Designing a small binder for a DUF1488 domain protein

The target is a DUF1488 domain-containing protein from Alphaproteobacteria; the sequence used may be one domain of a longer protein.

Target sequence: METGTGAAGTGDGQPVWRQDIEALAFRPPGHDGRCAVHRLAFRTLIGGGQPPAAAECLAYFRLHRPAFERAAADKIARRGLPPDASLHLTSRDVGRAMTAEATDTGTAGAGAGRRVN

The site is mixed in character. Its strands supply Arg18, Glu22, His38, Leu87 and His88, its helices supply Leu40, Ala41, Lys75, Arg79, Ser91, Arg92 and Asp93, and loops add Asp20, Ile21, Leu81, Ser86 and Thr90. Basic residues are prominent, with greasy patches and a few acids between them.

The binder is a 65-residue helical miniprotein.

Starting binder sequence: SSIFREVFDKAASYVDDSKIEKLEKEFDKIEKKGSKKELIKLLKKIKSLAEKNPKELEQFIKKFQ

Here is the predicted structure of the unmutated complex.
Amino acid sequence: METGTGAAGTGDGQPVWRQDIEALAFRPPGHDGRCAVHRLAFRTLIGGGQPPAAAECLAYFRLHRPAFERAAADKIARRGLPPDASLHLTSRDVGRAMTAEATDTGTAGAGAGRRVN
Amino acid sequence: SSIFREVFDKAASYVDDSKIEKLEKEFDKIEKKGSKKELIKLLKKIKSLAEKNPKELEQFIKKFQ
Repeated sequence: METGTGAAGTGDGQPVWRQDIEALAFRPPGHDGRCAVHRLAFRTLIGGGQPPAAAECLAYFRLHRPAFERAAADKIARRGLPPDASLHLTSRDVGRAMTAEATDTGTAGAGAGRRVN
Repeated sequence: SSIFREVFDKAASYVDDSKIEKLEKEFDKIEKKGSKKELIKLLKKIKSLAEKNPKELEQFIKKFQ
């Protein structure tokens, strides 16, 4: 995480750690505004007792990127957010999207057995 | 205005994830009205829910007032 490549590297939601708000920020595909996922949301998602370090949050995001992007797209659509609006994702937003991603890819063990709607 | 959003984003970083959804819904209504008085009330509510560094958040709110 040494390079200050800035947010414009790939332009398609490359994550940046924002220390000022202790969050991972990325630009959802097709959206001009930034999406933030707070360090404390990662704590809930990862399940550790301690808030994870920035590098852990970034690694977790890269591992589950499709779920974060799905969560953002769904929230943008559901809230009717304008193209340049900023937004946050909660662990609930991401968790629901992770369940949907796991179901679509056939990954078992993600709390299977609950109702699907 | 993005000033309200930036202030909310900063304050929300102090609160456990489980609380953010309700706070964001309250913020959305406040942002539409553009009411600074309502925003300050929300920030004080966020401070009361803060998990970390409530003193830092209090200082931030004072500067905004």

In the starting model, helix 1 of the binder lays Phe8 against target His88, Asp9 hydrogen-bonds to the same histidine, and Lys10 hydrogen-bonds to the backbone of target Asp20. On helix 2, Asp17 hydrogen-bonds to target Ser91 and Glu24 forms a salt bridge with target Lys75, while Lys25 sits close to target Arg79, a like charge. Lys52, in a loop, pairs with target Glu22.

Structures and binding verdicts here are all computed; none is a laboratory measurement. Each step makes one or more substitutions in the reference, meaning the best design so far, and a variant becomes the new reference only if it is predicted to bind better.

1. Q: Predicted good or bad for binding: Asp9 to Glu with Asp28 to Glu?

A: Good, and by a large predicted margin, so both substitutions are carried forward. On helix 1, Asp9 hydrogen-bonds to target His88. Glu9 keeps that bond, adds one to target His38, also bonds His38 through its own backbone, and rests on target Ile21. On helix 2, Asp28 only grazes target Arg79, whereas Glu28 forms a salt bridge with it. A likely reason is reach: Glu has the same charge as Asp on a longer side chain. This step alone cannot divide the credit.

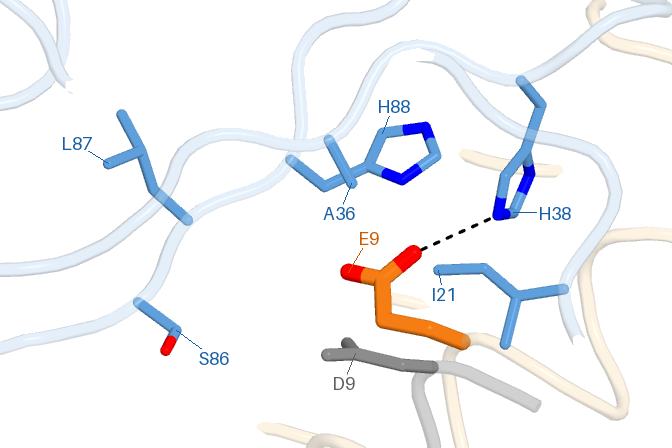
Close-up of Asp9 to Glu, with the old side chain in gray, the new one in orange and target residues, including Ile21, His38 and His88, in blue. These views use one predicted model apiece and draw its polar contacts as dashes; a bond that most other predictions lack is treated as absent in the text.

2. Q: Is Ile20 to Leu likely to strengthen binding?

A: No, it probably weakens it, and the reference stays. Ile20, on helix 2, packs against target His88 and Thr90; Leu20 has only slight contact with His88. Elsewhere, the salt bridge from Lys52 to target Glu22 disappears, although Asp17 gains packing on Thr90. The two side chains are equally greasy and equal in size, so the difference probably lies in shape: Ile branches closer to the backbone than Leu does.

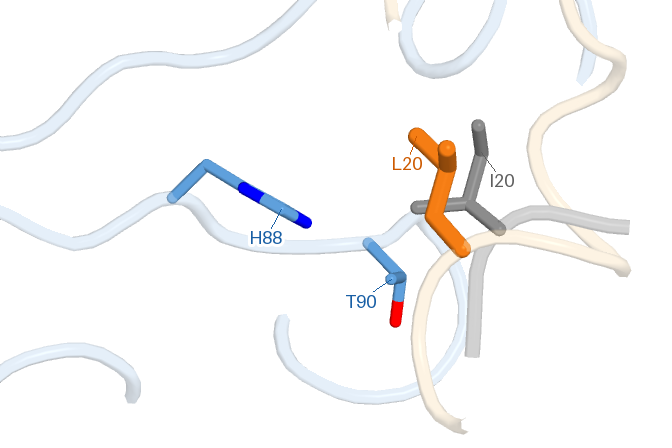
Close-up of Ile20 to Leu beside target His88 and Thr90.

3. Q: Is the variant with Glu6 to Gln and Ala12 to Glu predicted to be the better binder here?

A: No, predicted far worse, so neither substitution is kept. Both positions are on helix 1. In the reference, Glu6 pairs with target Arg18 but also lies near the like-charged Asp20, and the small Ala12 lightly touches target His38. The variant has no reliably placed interface, so its new contacts cannot be read. One possible reason is crowding, since Glu is much larger than Ala at position 12, but the step does not separate the two changes.

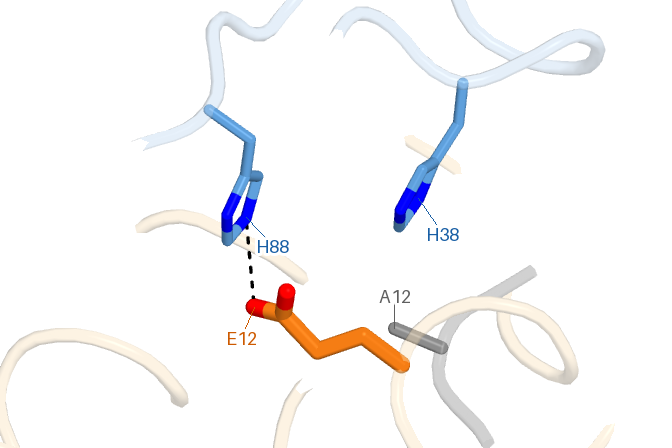
Close-up of Ala12 to Glu, with target His38 and His88.

4. Q: Do Glu6 to Thr, Glu9 to Asp and Lys47 to Glu together strengthen the binding of the binder to the target?

A: No, predicted binding gets much weaker, and the reference is unchanged. Thr6 has no lasting contact, so the salt bridge from Glu6 to target Arg18 is gone. Asp9 still packs on Ile21 and His88 and hydrogen-bonds to His88, but both kinds of hydrogen bond to His38 are lost. Position 47, on helix 3, has no steady contact with the target before or after. The shorter reach of Asp at position 9 may contribute, though three simultaneous changes leave the blame shared.

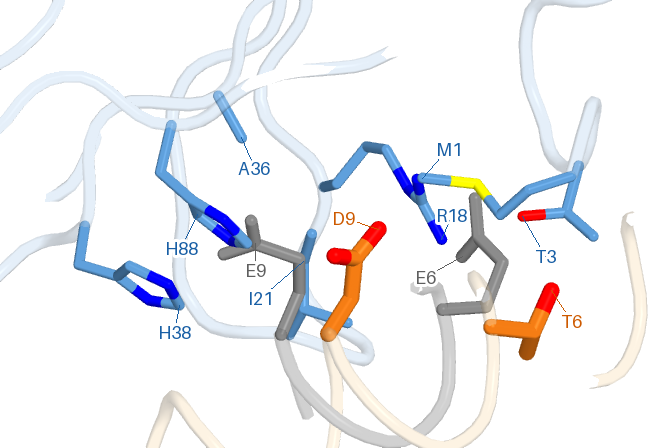
Close-up of Glu9 to Asp and Glu6 to Thr, with target residues including Arg18, Ile21, His38 and His88.

5. Q: Would Glu9 to Ile, Ala12 to Asn and Glu21 to Gln tighten or loosen the grip on the target?

A: Neither, likely; the variant is predicted to be comparable, and the reference stays. Ile9 gives up the hydrogen bonds of Glu9 but packs on target Ile21, His38 and His88. Asn12 packs on His38. On helix 2, Gln21 packs on Thr90 and hydrogen-bonds to Ser91, where Glu21 merely brushes Arg92. Against this, Lys10 loses its hydrogen bond to the backbone of Asp20. Perhaps greasy and polar contacts gained here offset the polar ones lost, but the separate effects stay hidden.

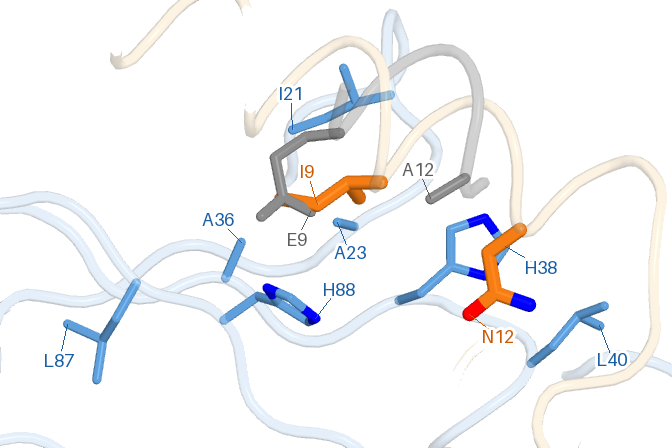
Close-up of Glu9 to Ile and Ala12 to Asn, with target residues including Ile21, His38, Leu40 and His88.

6. Q: Predicted good or bad for binding: Glu28 to Asp?

A: Neither good nor bad, so the reference keeps Glu28. Either acid forms a salt bridge with target Arg79, and the only listed loss is packing of Lys10 on Ile21. The shared negative charge probably matters more here than the difference in length. The result also sheds light on step 1: this variant is the starting design with only Asp9 to Glu added, and it is predicted to match the reference. Most of that earlier gain therefore appears to come from position 9.

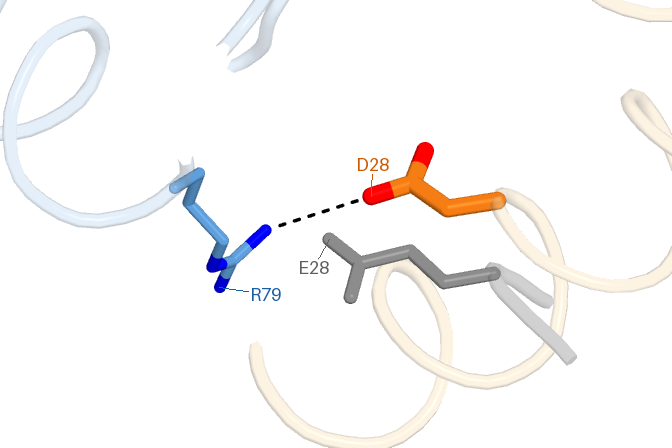
Close-up of Glu28 to Asp beside target Arg79.

7. Q: Is the pair Ala12 to Lys and Glu21 to Met likely to strengthen binding?

A: No, it probably weakens it severely, and the reference stays. Ala12 has slight contact with target His38, and Glu21 has slight contact with target Arg92. With Lys12 and Met21 the model does not settle on a trustworthy arrangement, so no replacement contacts can be described. A long, charged Lys may be hard to fit where a small Ala sits, but the pair is tested only together.

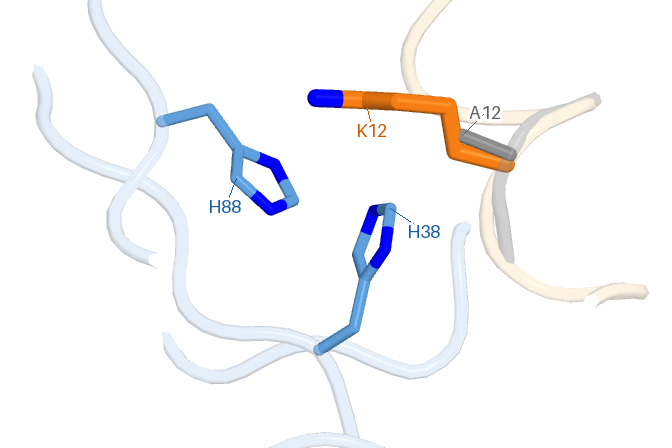
Close-up of Ala12 to Lys, with the variant laid onto the earlier design's pose and target His38 and His88 shown.

8. Q: Is the Ala12 to Asn variant predicted to be the better binder here?

A: No, predicted worse, so Ala12 remains in the reference. Asn12 packs on target His38, which Ala12 touches only lightly, yet the hydrogen bond from the backbone of Glu9 to His38 is lost. The larger, polar side chain may disturb its neighbor's contact. In step 5 the same substitution comes with two others and the total is comparable, so its companions there may compensate.

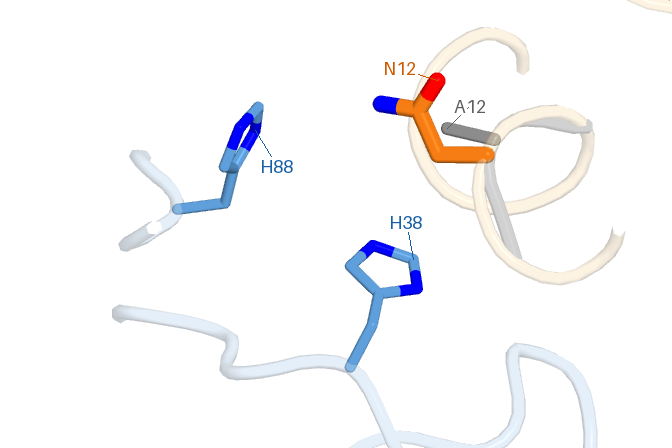
Close-up of Ala12 to Asn, with target His38 and His88.

9. Q: Does Ser13 to Trp strengthen the binding of the binder to the target?

A: No, predicted binding gets much weaker, and the substitution is dropped. Ser13, on helix 1, packs on target Ile21 and His38. Trp13 leaves the complex without a dependable predicted pose. Trp is far bulkier than Ser, so the likeliest explanation is that this close-packed spot has no room for it, even though greasy and aromatic neighbors might seem to invite an aromatic ring.

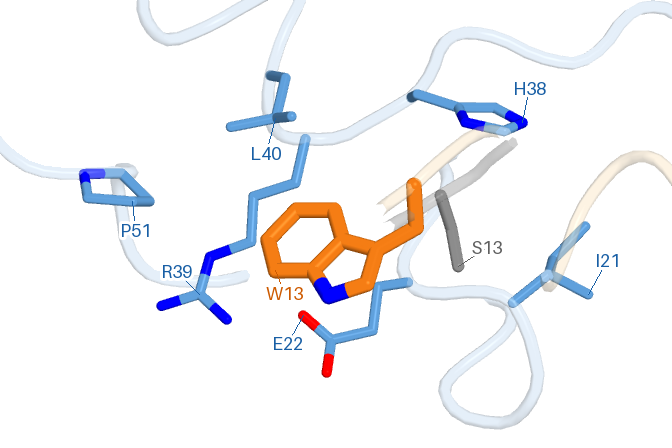
Close-up of Ser13 to Trp, with target residues including Ile21, Glu22, His38 and Leu40.

10. Q: Would Glu6 to Leu with Glu9 to Phe tighten or loosen the grip on the target?

A: Loosen it, by a large predicted margin; the reference keeps both acids. Glu6 pairs with target Arg18, and Glu9 hydrogen-bonds to His38 and His88 while packing on Ile21. Once both become greasy, the predicted interface is no longer well defined. The large ring of Phe9 may be the harder one to place, since the smaller Ile9 is tolerated in step 5 alongside other changes. That remains a guess, because Leu6 arrives at the same time.

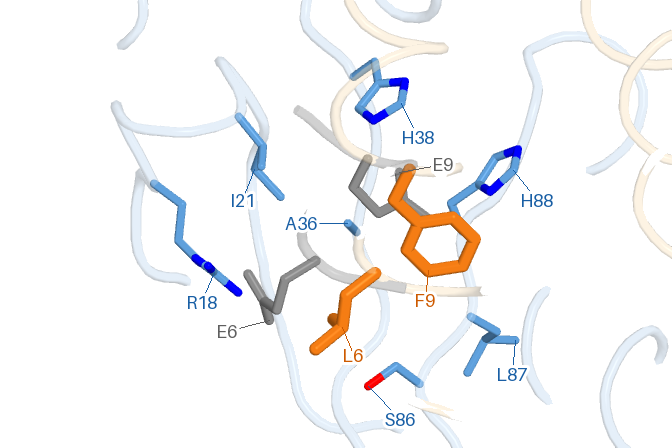
Close-up of Glu9 to Phe and Glu6 to Leu, with target residues including Arg18, Ile21, His38 and His88.

11. Q: Predicted good or bad for binding: Glu6 to Ser, Glu21 to Asp and Lys25 to Glu?

A: Good, a plain predicted gain, and all three enter the reference. Ser6 has no steady contact, but Glu9 now forms the salt bridge with target Arg18, giving up its hydrogen bonds to His38 and His88. On helix 2, Asp21 pairs with target Lys75, despite lying near the like-charged Asp93, and Glu25 pairs with Arg79, which Lys25 does not steadily contact. Acids facing basic residues offer a likely reason, though no single substitution can claim the gain.

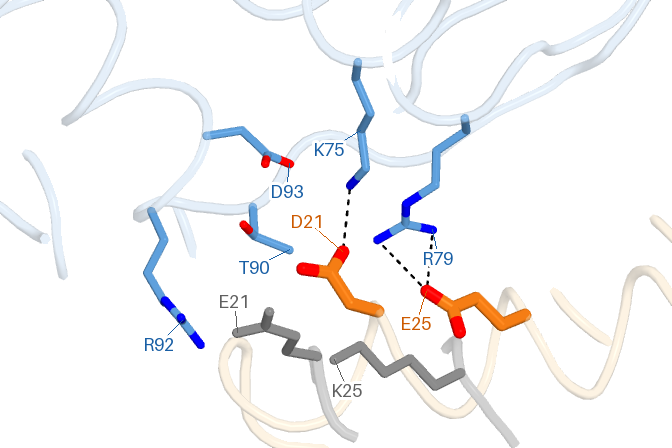
Close-up of Glu21 to Asp and Lys25 to Glu, with target residues including Lys75, Arg79, Arg92 and Asp93.

12. Q: Is the set Glu9 to Trp, Asp17 to Gln and Glu24 to Trp likely to strengthen binding?

A: No, it probably weakens it greatly, and the reference stands. Three acids go at once. Glu9 pairs with target Arg18; Asp17 hydrogen-bonds to Ser91 and its backbone; Glu24 packs on Leu87 and His88 and hydrogen-bonds to His88 and its backbone. None of the replacements is placed with confidence. The loss of negative charge, with two bulky Trp rings added, is a plausible cause, but the three effects cannot be separated.

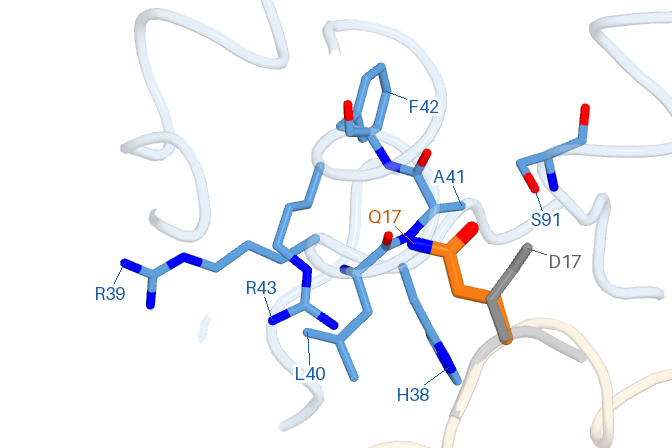
Close-up of Asp17 to Gln, with the variant laid onto the earlier design's pose and target residues including His38, Ala41 and Ser91 shown.

13. Q: Is the Glu28 to Ser variant predicted to be the better binder here?

A: No, predicted far worse, so Glu28 stays. In this reference Glu28 makes only light contact with target Leu81, and Ser28 makes no steady contact at all. Glu24 gains a salt bridge with Arg79, while Glu25 loses its packing there. Ser lacks the negative charge that both Glu and Asp bring to this basic neighborhood, which may matter, but the contacts alone do not explain so large a drop.

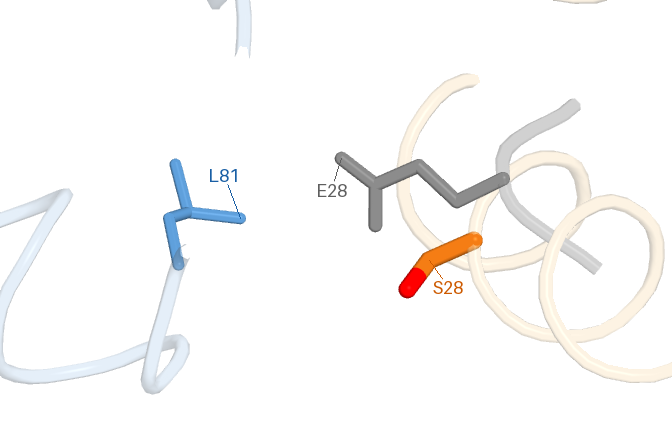
Close-up of Glu28 to Ser beside target Leu81.

14. Q: Do Glu25 to Asn and Glu28 to Tyr strengthen the binding of the binder to the target?

A: No, predicted binding gets much weaker, and neither substitution is kept. Asn25 trades the salt bridge with target Arg79 for a hydrogen bond. Tyr28 packs on Leu81 and hydrogen-bonds to the backbone of Ser86. Despite these new contacts, Phe8 loses its packing on His88 and Glu9 its salt bridge with Arg18. Removing two negative charges near Arg79 may be part of the cause, though the pair is not separated.

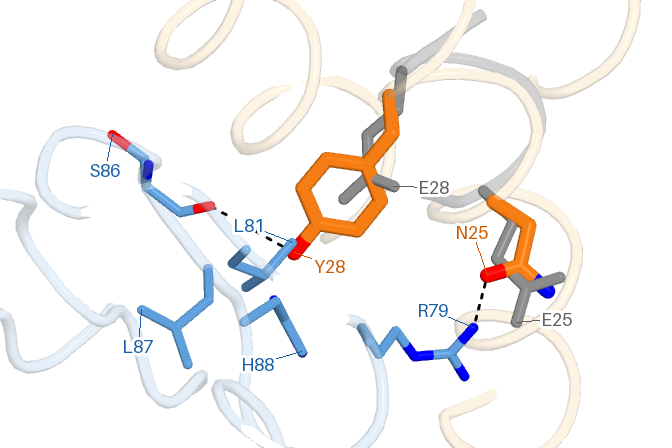
Close-up of Glu28 to Tyr and Glu25 to Asn, with target residues including Arg79, Leu81, Ser86 and His88.

15. Q: Would Lys47 to Glu tighten or loosen the grip on the target?

A: Tighten it, by a plain predicted margin, and Glu47 joins the reference. Position 47 is on helix 3, and neither Lys nor Glu there has steady contact with the target. Elsewhere, Ile20 gains packing on His38 while Glu9 loses packing on Ile21. These modest shifts do not explain the gain. Charge is reversed from positive to negative, but any effect must be indirect.

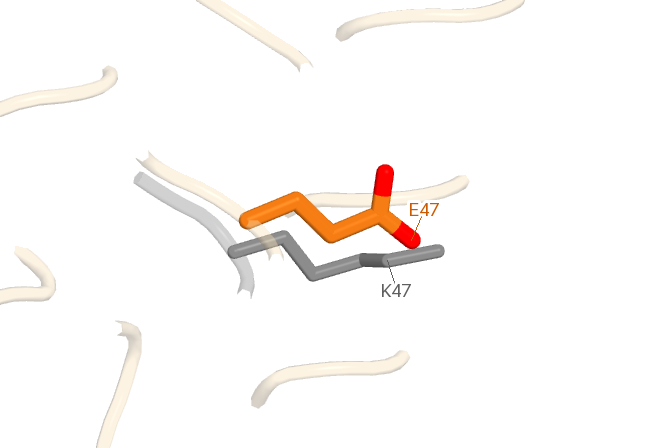
Close-up of Lys47 to Glu, where no target residue is close enough to be drawn.

16. Q: Predicted good or bad for binding: Ser13 to Ile with Asp21 to Ser?

A: Bad, and strongly so in the prediction; the reference is unchanged. Ser13 packs on target Ile21, and Asp21 forms salt bridges with Lys75 and Arg92. The variant yields no interface clear enough to interpret. A neutral Ser21 cannot form those salt bridges, which is a likely part of the loss. The bulkier Ile13 may also share the blame, and the step does not tell them apart.

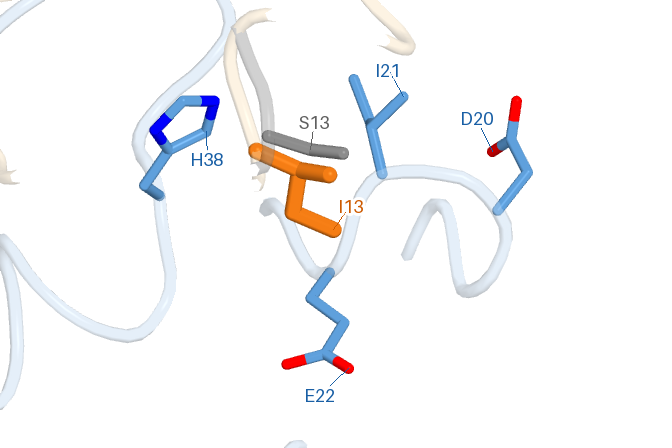
Close-up of Ser13 to Ile, with the variant laid onto the earlier design's pose and target Asp20, Ile21, Glu22 and His38 shown.

17. Q: Is the pair Ala12 to Lys and Lys52 to Leu likely to strengthen binding?

A: No, it probably weakens it by a wide margin, so both original residues stay. Ala12 lightly touches target His38 and His88, and Lys52, in a loop, forms a salt bridge with Glu22. No firm placement emerges for the variant. Leu52 has no charge with which to answer Glu22, a plausible contributor, but Lys12 changes at the same time.

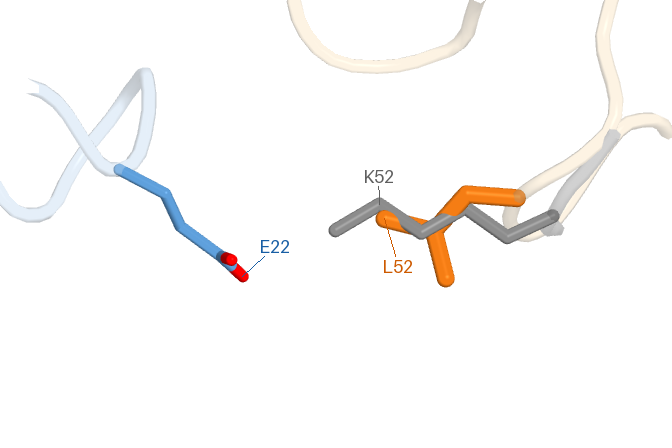
Close-up of Lys52 to Leu beside target Glu22, with the variant laid onto the earlier design's pose.

18. Q: Is the variant with Glu9 to Asn, Asp16 to Gly and Glu24 to Leu predicted to be the better binder here?

A: No, predicted far worse, and the reference holds. Glu9 pairs with target Arg18, and Glu24 hydrogen-bonds to His88 and its backbone while packing on Leu87. Asp16, in a loop, has no steady contact with the target. The modelled complex becomes too uncertain to show what the new residues do. Swapping two contacting acids for neutral side chains is a likely factor, but the share of each change is unknown.

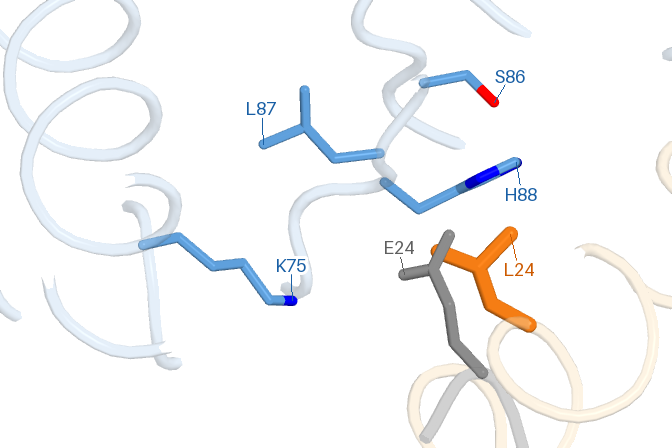
Close-up of Glu24 to Leu, with target Lys75, Ser86, Leu87 and His88.

19. Q: Does Glu9 to Asp strengthen the binding of the binder to the target?

A: No, predicted binding gets much weaker, and Glu9 remains. Tested alone, Asp9 packs on target Ile21 and His88 but loses the salt bridge with Arg18, and Ile20 loses its packing on His38. Both acids carry the same charge, so the shorter reach of Asp is the likely reason. This agrees with step 1, read together with step 6.

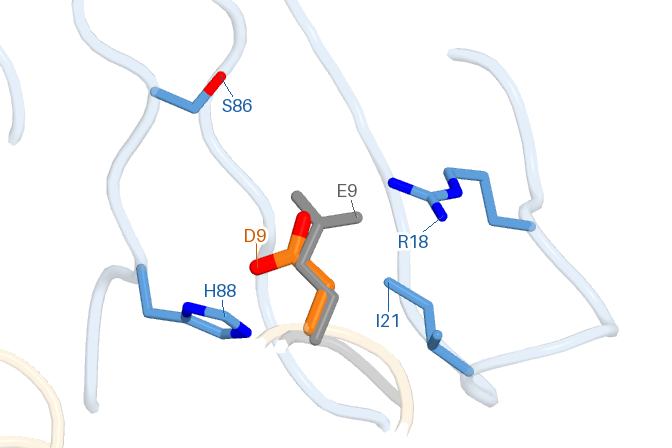
Close-up of Glu9 to Asp, with target Arg18, Ile21, Ser86 and His88.

The best design overall is the reference set in step 15. It differs from the start by Glu6 to Ser, Asp9 to Glu, Glu21 to Asp, Lys25 to Glu, Asp28 to Glu and Lys47 to Glu, and is predicted to bind far better than the start.

Final binder sequence: SSIFRSVFEKAASYVDDSKIDKLEEEFEKIEKKGSKKELIKLLKKIESLAEKNPKELEQFIKKFQ

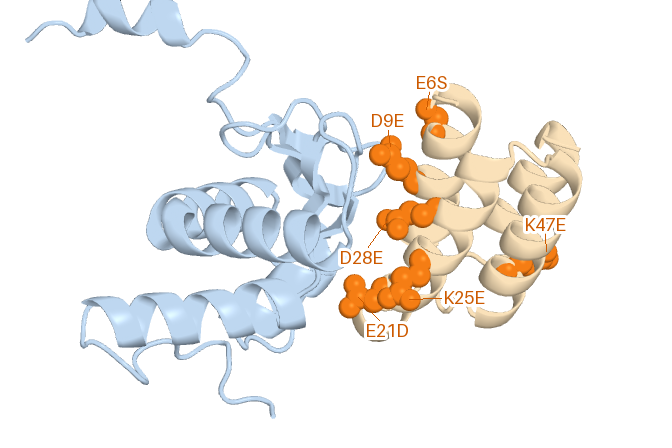
The whole final complex, with the target in pale blue, the binder in pale orange and the side chains that differ from the start as orange spheres.

What this target wants from a binder

The predictions favor acids on the binder facing the target's basic residues. Position 9 is the clearest case: it wants Glu, which reaches Arg18, and the shorter Asp is predicted to be much weaker. Ile there is comparable once, in company and in an earlier reference; Phe, Trp and Asn appear only in poor combinations.

On helix 2, position 28 favors an acid near Arg79. Glu and Asp are comparable in an earlier reference, while Ser is much weaker. Asp21 facing Lys75 and Arg92, and Glu25 facing Arg79, arrive together with Ser6 in a better design, so their separate worth is unproven. Asp17 and Glu24 make hydrogen bonds to Ser91 and His88 and are best kept, though they are tested only in groups. The same holds for Lys52, the positive partner for Glu22.

Small or well-shaped side chains suit the closer contacts. Position 12 favors Ala: Asn alone is weaker, and Lys and Glu appear only in much weaker combinations. Position 13 favors Ser over Trp, with Ile doubtful. Position 20 favors Ile over Leu. Phe8 packs on His88 and is never varied here.

Two cautions remain. Glu47 is predicted to help without touching the target, so contacts do not tell the whole story. New contacts are no guarantee either, as Tyr28 and Asn25 show. The predictions advise against bulk on the tight face of helix 1 and against giving up the acids that meet Arg18, Lys75, Arg79 and Arg92.